The target is the Holliday junction resolvase RuvX from Mycoplasmoides, and the binder is a nanobody.

Target sequence: MYFVGLDVGSKTIGIAICNNINGIPSPLTTIKFNSNNYVQAVALLRKKLSFYFNENLIFIIGWPVNKDGSLNNATLRVEQFILELKKQIPKCEYKLQNEQYTTQFANELLFEMNIKSSLRSKNVDKVSALIILEMFLNENK

Starting nanobody: QVQLVESGGGLVQPGRSLRLSCAASGYDISYQLMAWYRQAPGKQRELVASILSPESTRYADSVKGRFTISRDNGKNTVYLQMNSLKPEDTAVYYCNVYFEDYWGQGTQVTVSS

Predicted structure:
């Protein structure tokens, strides 16, 4: 069973992976696509994950809401992505992870790894996907 | 086989309260966006509330401050607490998994002055 963490943005999706519930997640890649083109985004995601099609796979998708829990434009984009994901991969398994503060936690993790602040901004999307997946795995161990 | 079973509807006077329950079986609602919809006669079905977690809820403007959505993942159940009910809240209420085509049969709520 593969667990695949997704940080869905307007132009990118950060991807992290773990091969079991008790494993250690690692960054996989970032896909880039035309702004808000989730048809393209899902198609690219399917290509990147084609090796895993013969395995059981669950998507762990970050659900970005405001601090007070209300929806925002990022939430609406993730909604569009999930609708397209279901359209192209009707039997996909997915779970939603509340990602409040994941960006802050990602920056703290990169800081502990002694990565300079300018390089941290370039890595945040990959690390955000990793954090989303790590939060889910820790809650389900 | 996925089943969603709503209960707790009924006939009540305006200003009273009801609590709806939605028990799911054959589907784990944990980490899923769960929703309540309602449909009045001759009207389109409308979103009433949705919940991912206690910190991530959404309400239609017409029910904000009066209705509260909640969940108990251990019982695989979603709730809708409906306070200060109005005649315009009269509808069949449906539980749904927001991104799936899984629906209950609905429970009737009638608010009669």
């Amino acid at each position: 069973m593969y667990f695949v963490g997704l940080d869905v943005g307007s132009k990118t999706i950060g991807i992290a992976i773990c091969n079991n519930i008790n494993g250690i997640p690692s960054p996989l890649t970032t896909i880039k696509f035309n702004s808000n083109n989730y048809v393209q985004a899902v198609a690219l995601l399917r290509k990147k994950l084609s090796f895993y099609f013969n395995e059981n796979l669950i998507f762990i998708i970050g659900w970005p809401v405001n601090k007070d829990g209300s929806l925002n434009n990022a939430t609406l984009r993730v909604e569009q992505f999930i609708l397209e994901l279901k359209k192209q991969i009707p039997k996909c398994e997915y779970k939603l992870q509340n990602e409040q503060y994941t960006t802050q936690f990602a920056n703290e993790l990169l800081f502990e790894m002694n990565i300079k602040s300018s390089l941290r901004s370039k890595n945040v999307d990959k690390v955000s996907a990793l954090i989303i997946l790590e939060m889910f795995l820790n809650e389900n161990k | 086989q996925v089943q969603l079973v709503e209960s707790g509807g009924g006939l009540v006077q305006p200003g009273r309260s009801l609590r709806l329950s939605c028990a799911a079986s054959g589907y784990d609602i944990s980490y899923q966006l769960m929703a309540w919809y309602r449909q009045a006669p001759g009207k389109q079905r409308e979103l009433v509330a949705s919940i991912l977690s206690p910190e991530s809820t959404r309400y239609a403007d017409s029910v904000k401050g009066r209705f509260t959505i909640s969940r108990d993942n251990g019982k695989n159940t979603v709730y809708l607490q409906m306070n200060s009910l109005k005649p315009e809240d009269t509808a069949v209420y449906y539980c749904n998994v927001y991104f799936e085509d899984y629906w209950g049969q609905g429970t009737q709520v009638t608010v009669s002055s």

The site on RuvX spans strands, helices and loops, with hydrophobic Trp63, Ile82, Leu83 and Leu96 bordered by charged Glu79, Lys86 and Lys95. Numbering runs sequentially along each chain, not by an antibody scheme. Every edit is made in the nanobody, starting from the current lead, the best design so far. All structures and binding effects here are computed, and none is measured.

## Candidate 1

What does asparagine in place of Gln32 do? Predicted binding is greatly reduced. This CDR1 glutamine hydrogen-bonds to the backbone of target Tyr94, whereas the variant has no reliable pose. Asparagine, one carbon shorter, may not reach.

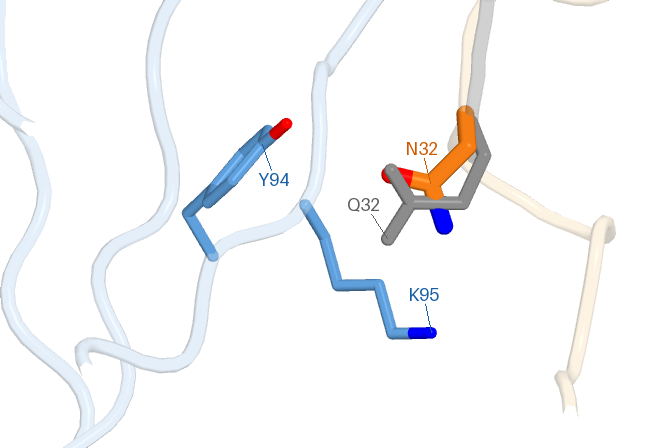
Asparagine (orange) in place of Gln32 (gray), with target Tyr94 and Lys95 (blue). These views use one predicted model apiece and draw its polar contacts as dashes; the description keeps to bonds found in a majority of the models.

## Candidate 2

How does glycine in place of Tyr31 fare? It ranks about the same and is not kept. Tyrosine's packing against target Lys95, Leu96, Phe136 and Asn140 disappears, as do its hydrogen bonds to Glu139 and Asn140. The backbone-to-backbone bond with Leu96 survives, and binder Phe99 gains a backbone hydrogen bond to target Lys86. The main chain may matter more here than the ring.

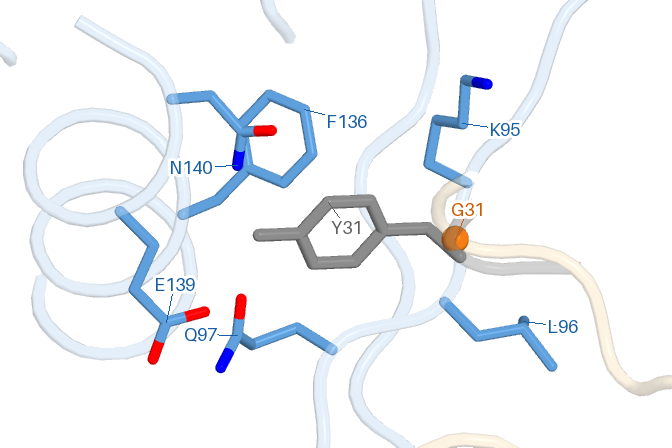
Glycine in place of Tyr31, with target Leu96, Phe136 and Asn140.

## Candidate 3

What about glutamate in place of Tyr31 and phenylalanine in place of Ser56? The candidate ranks far lower and cannot be placed confidently. Ser56, in CDR2, only grazes target Trp63, Val65 and Gly69. A ring may crowd that spot, or glutamate may repel target Glu139, the tyrosine's former partner.

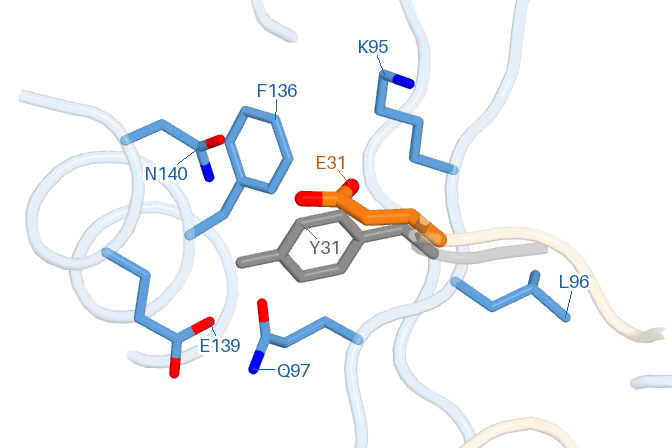
Glutamate in place of Tyr31, overlaid on the lead's pose near target Phe136 and Glu139.

## Candidate 4

What follows from isoleucine in place of Gln32 and arginine in place of Phe99? Predicted affinity decreases sharply, and no dependable pose emerges. Phe99, in CDR3, nestles among target Trp63, Glu79, Ile82, Leu83 and Leu96. That mostly nonpolar pocket probably disfavors a charge, while isoleucine cannot supply glutamine's hydrogen bond. Either edit could be responsible.

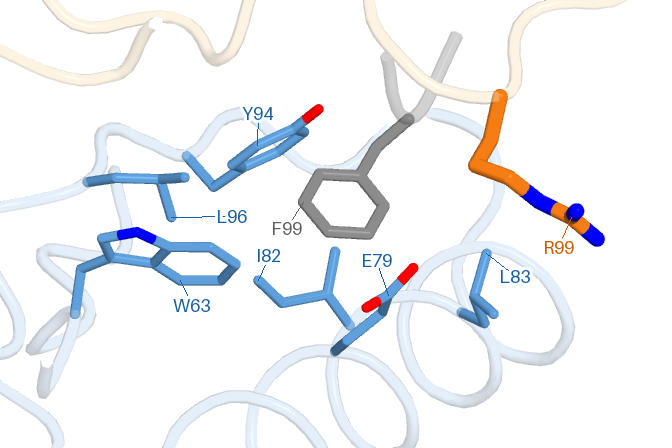
Arginine in place of Phe99, overlaid on the lead's pose near target Trp63 and Leu83.

## Candidate 5

Does tyrosine in place of Phe99 change the ranking? It ranks far worse, with its placement uncertain. The only addition is a hydroxyl, which suggests that the pocket around phenylalanine lacks either the room or a polar partner for it.

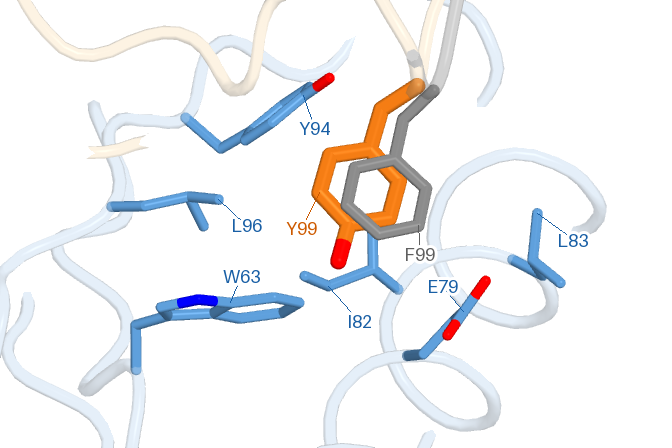
Tyrosine in place of Phe99, overlaid on the lead's pose near target Ile82 and Leu83.

## Candidate 6

How do phenylalanine in place of Leu33 and methionine in place of Phe99 perform? Predicted binding is strongly reduced. Both original residues rest against target Trp63, and the new contacts are unresolved. Since both replacements are hydrophobic, shape appears to matter too.

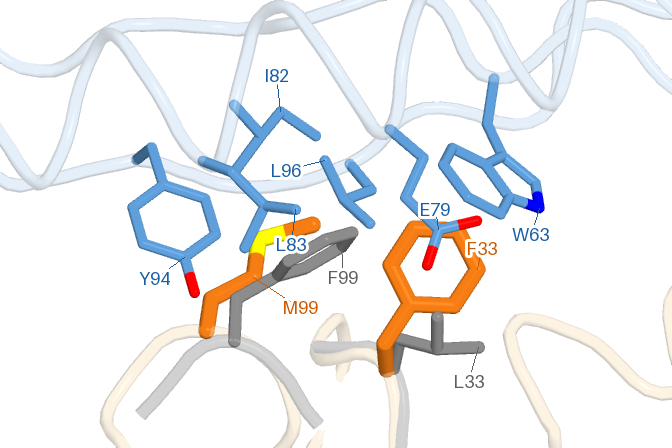
Phenylalanine in place of Leu33 and methionine in place of Phe99, overlaid on the lead's pose near target Trp63.

## Candidate 7

What happens with asparagine in place of Ser56 and serine in place of Tyr98? This pair ranks far lower, without a trustworthy pose. Tyr98 lies against target Glu79 and hydrogen-bonds to it. Serine is probably too short to do likewise, though the edit at 56 may contribute.

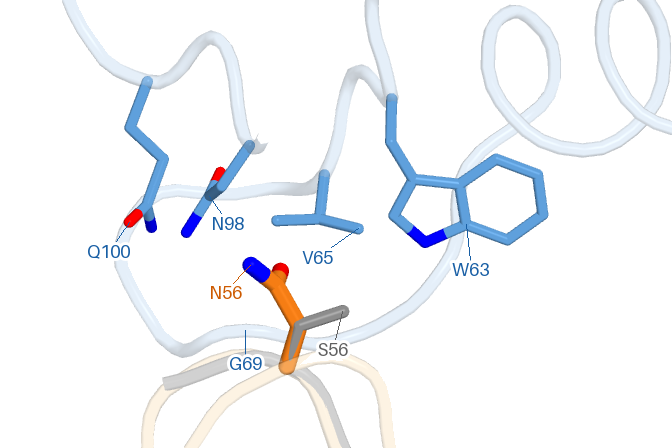
Asparagine in place of Ser56, overlaid on the lead's pose near target Val65 and Gly69.

## Candidate 8

What is the effect of histidine in place of Tyr98 and tyrosine in place of Glu100? Predicted affinity decreases steeply, and the pose is in doubt. Glu100 forms a salt bridge with target Lys86 and a hydrogen bond with target Tyr94. Neutral tyrosine cannot keep the bridge, and histidine may miss target Glu79.

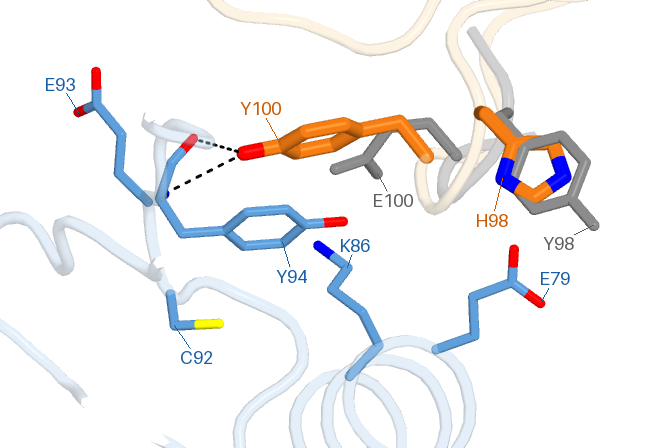
Histidine in place of Tyr98 and tyrosine in place of Glu100, with target Glu79 and Lys86.

## Candidate 9

Where do proline in place of Leu52 and tryptophan in place of Phe99 rank? They rank far worse, yielding no convincing complex. Both original side chains contact target Trp63 and Leu96. Proline could distort CDR2, or tryptophan could overfill the pocket.

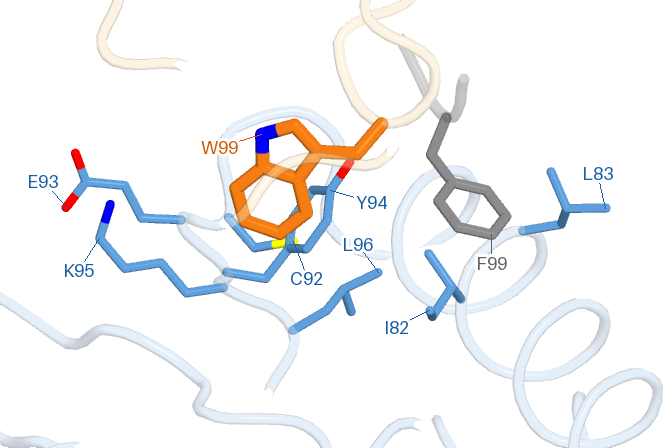
Tryptophan in place of Phe99, overlaid on the lead's pose near target Leu83 and Leu96.

## Candidate 10

What comes of aspartate in place of Ser56 and leucine in place of Tyr98? Predicted binding is much reduced, and no pose is reliable. Leucine lacks tyrosine's hydroxyl for bonding to target Glu79, while aspartate brings charge near nonpolar target Val65. Their effects cannot be separated.

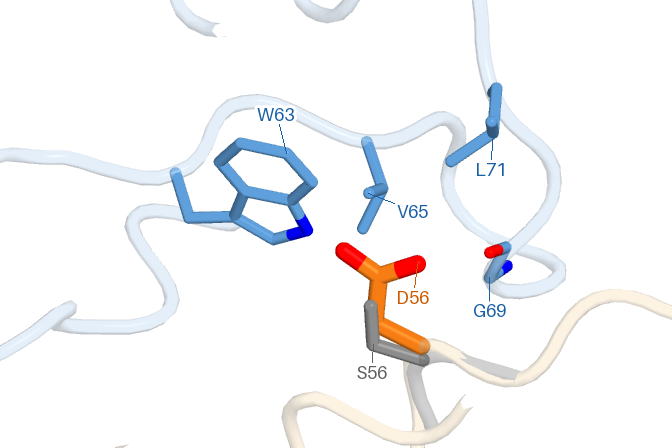
Aspartate in place of Ser56, overlaid on the lead's pose near target Trp63 and Val65.

## Candidate 11

How does glycine in place of both Tyr31 and Glu55 compare? Predicted binding is essentially unchanged, so the current lead stays. The backbone bonds seen in candidate 2 recur. Glu55 only brushes target Asp68, Gly69, Asn98 and Gln100, and glycine brushes Lys67, Asn98 and Gln100, so the glutamate seems to add little.

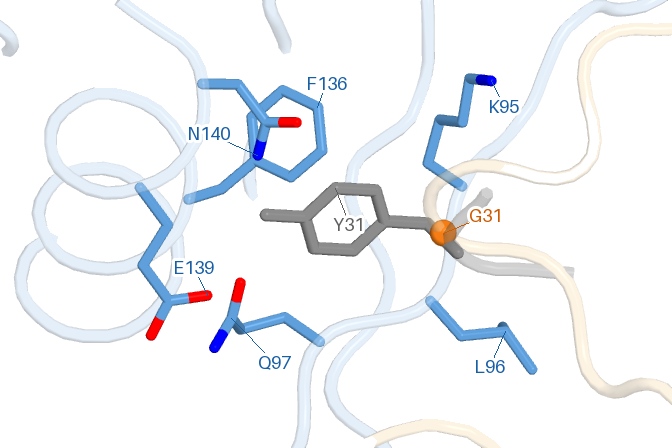
Glycine in place of Tyr31, with target Lys95, Leu96 and Phe136.

## Candidate 12

What does phenylalanine in place of Leu33 do alone? It ranks far lower, with no secure placement. Leucine fits against target Trp63, where a rigid ring may be too bulky. This edit could explain candidate 6 by itself, leaving methionine's effect unknown.

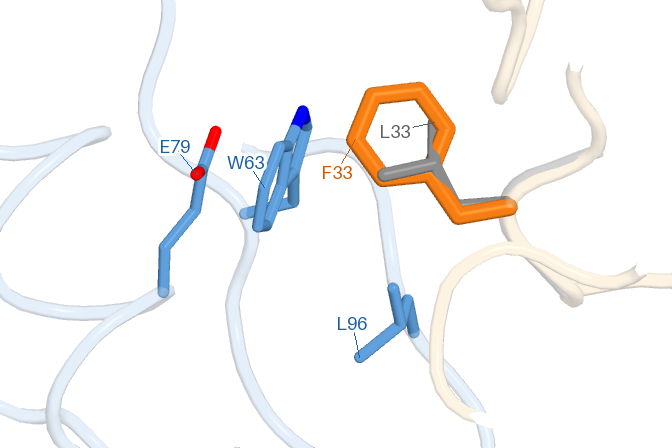
Phenylalanine in place of Leu33, with target Trp63, Glu79 and Leu96.

## Candidate 13

How does alanine in place of Ser56 fare? Predicted binding is improved, and this becomes the current lead. Serine skims target Trp63, Val65 and Gly69, while alanine skims Val65, Gly69 and Asn98. Binder Asp28 loses its salt bridge with target Lys95. A small nonpolar group may suit the spot, but the contacts do not explain the gain.

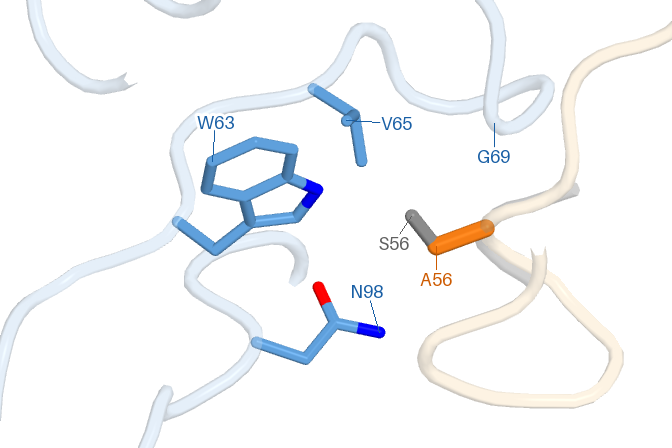
Alanine in place of Ser56, with target Val65, Gly69 and Asn98.

## Candidate 14

What about aspartate in place of Ser53 and arginine in place of Glu55? Predicted affinity increases, and both edits join Ala56 in the current lead. Aspartate keeps serine's hydrogen bond to target Asn98 and adds packing against it. Position 55 goes from glancing contact to a backbone hydrogen bond with target Gln100. Target Lys95 regains its bridge with binder Asp28 and gains a backbone hydrogen bond with binder Ser30. Neither edit can be credited alone.

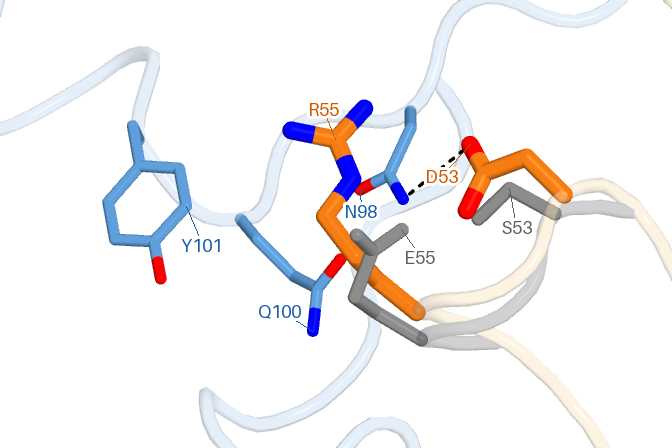
Aspartate in place of Ser53 and arginine in place of Glu55, with target Asn98 and Gln100.

## Candidate 15

Where does serine in place of Arg55 rank? It ranks below the current lead. Hydrogen bonds to target Asn98 and Gln100 replace the backbone bond to Gln100, so the contacts offer no clear reason. Arginine's length or charge may help.

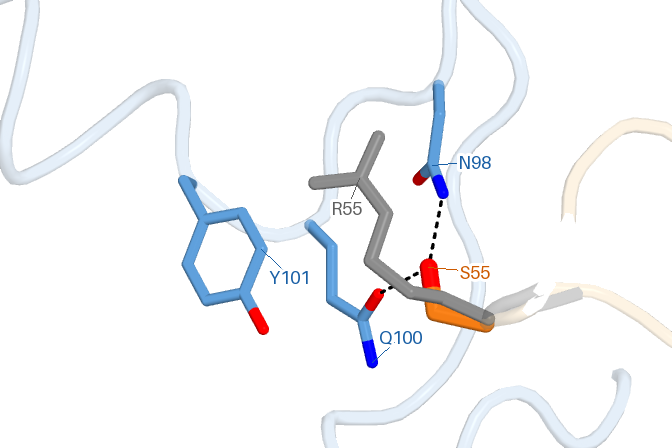
Serine in place of Arg55, with target Asn98, Gln100 and Tyr101.

## Candidate 16

What does tyrosine in place of Phe99 do in this lead? Predicted affinity again decreases sharply. Phenylalanine occupies the same pocket, now also contacting target Tyr94, while the variant finds no credible pose. The CDR2 edits apparently do not make the hydroxyl tolerable.

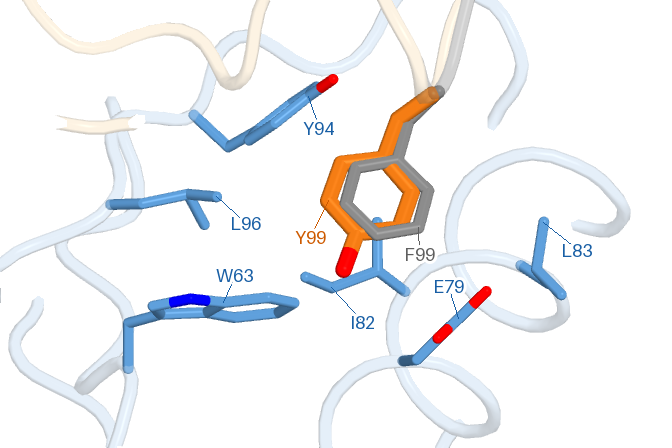
Tyrosine in place of Phe99, overlaid on the lead's pose near target Trp63 and Tyr94.

## Candidate 17

How does tyrosine in place of Gln32 perform? It ranks worse. Like glutamine, it lies against target Tyr94 and hydrogen-bonds to its backbone. Binder Arg58 gains a salt bridge with target Glu79, but binder Asp28 and Ser30 lose their bonds to target Lys95, as does binder Arg55 to target Gln100. The larger ring may shift the nanobody.

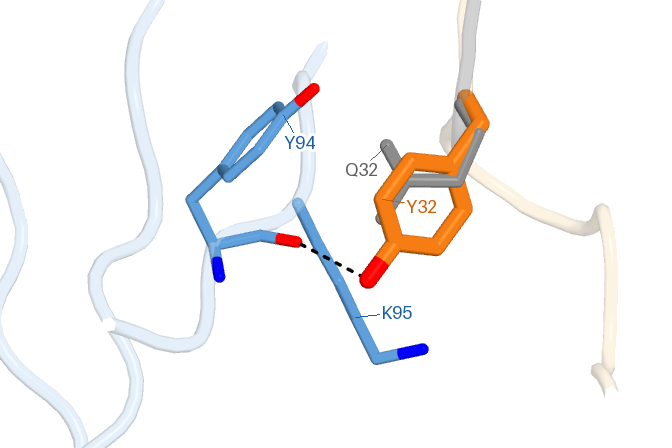
Tyrosine in place of Gln32, with target Tyr94 and Lys95.

## Candidate 18

What happens with threonine in place of Arg55? Predicted binding is reduced. Like serine, threonine trades the backbone bond for hydrogen bonds to target Asn98 and Gln100, again suggesting that a short hydroxyl side chain cannot match arginine.

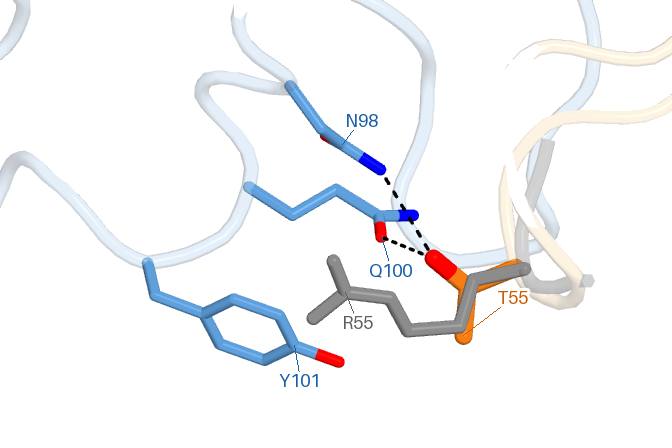
Threonine in place of Arg55, with target Asn98, Gln100 and Tyr101.

## What the predictions favor

The best design is candidate 14, carrying Asp53, Arg55 and Ala56. It ranks far better than the start, with moderate confidence in its predicted interface.

Final nanobody: QVQLVESGGGLVQPGRSLRLSCAASGYDISYQLMAWYRQAPGKQRELVASILDPRATRYADSVKGRFTISRDNGKNTVYLQMNSLKPEDTAVYYCNVYFEDYWGQGTQVTVSS

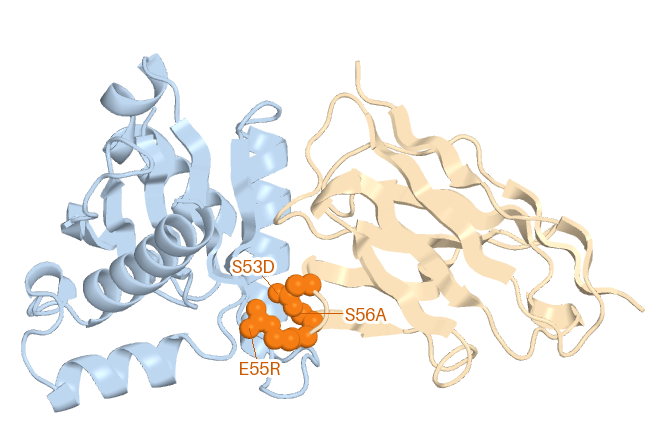
The final complex, with RuvX pale blue, the nanobody pale orange and the changed side chains as orange spheres.

The predictions favor a closely fitted hydrophobic core on the binder: Phe99 in the pocket, with Leu33 and Leu52 against target Trp63. Around it, binder Gln32 reaches the backbone of target Tyr94. Binder Tyr98 and Glu100 pair with target Glu79 and Lys86, though neither is edited alone.

In CDR2, they favor small alanine at 56, with aspartate at 53 and arginine at 55 together near target Asn98 and Gln100. Binder position 31 can shed its ring while keeping its backbone bond. They disfavor tyrosine at 99, phenylalanine at 33, asparagine or tyrosine at 32, and serine or threonine at 55, and every candidate that replaces Phe99 ranks far lower.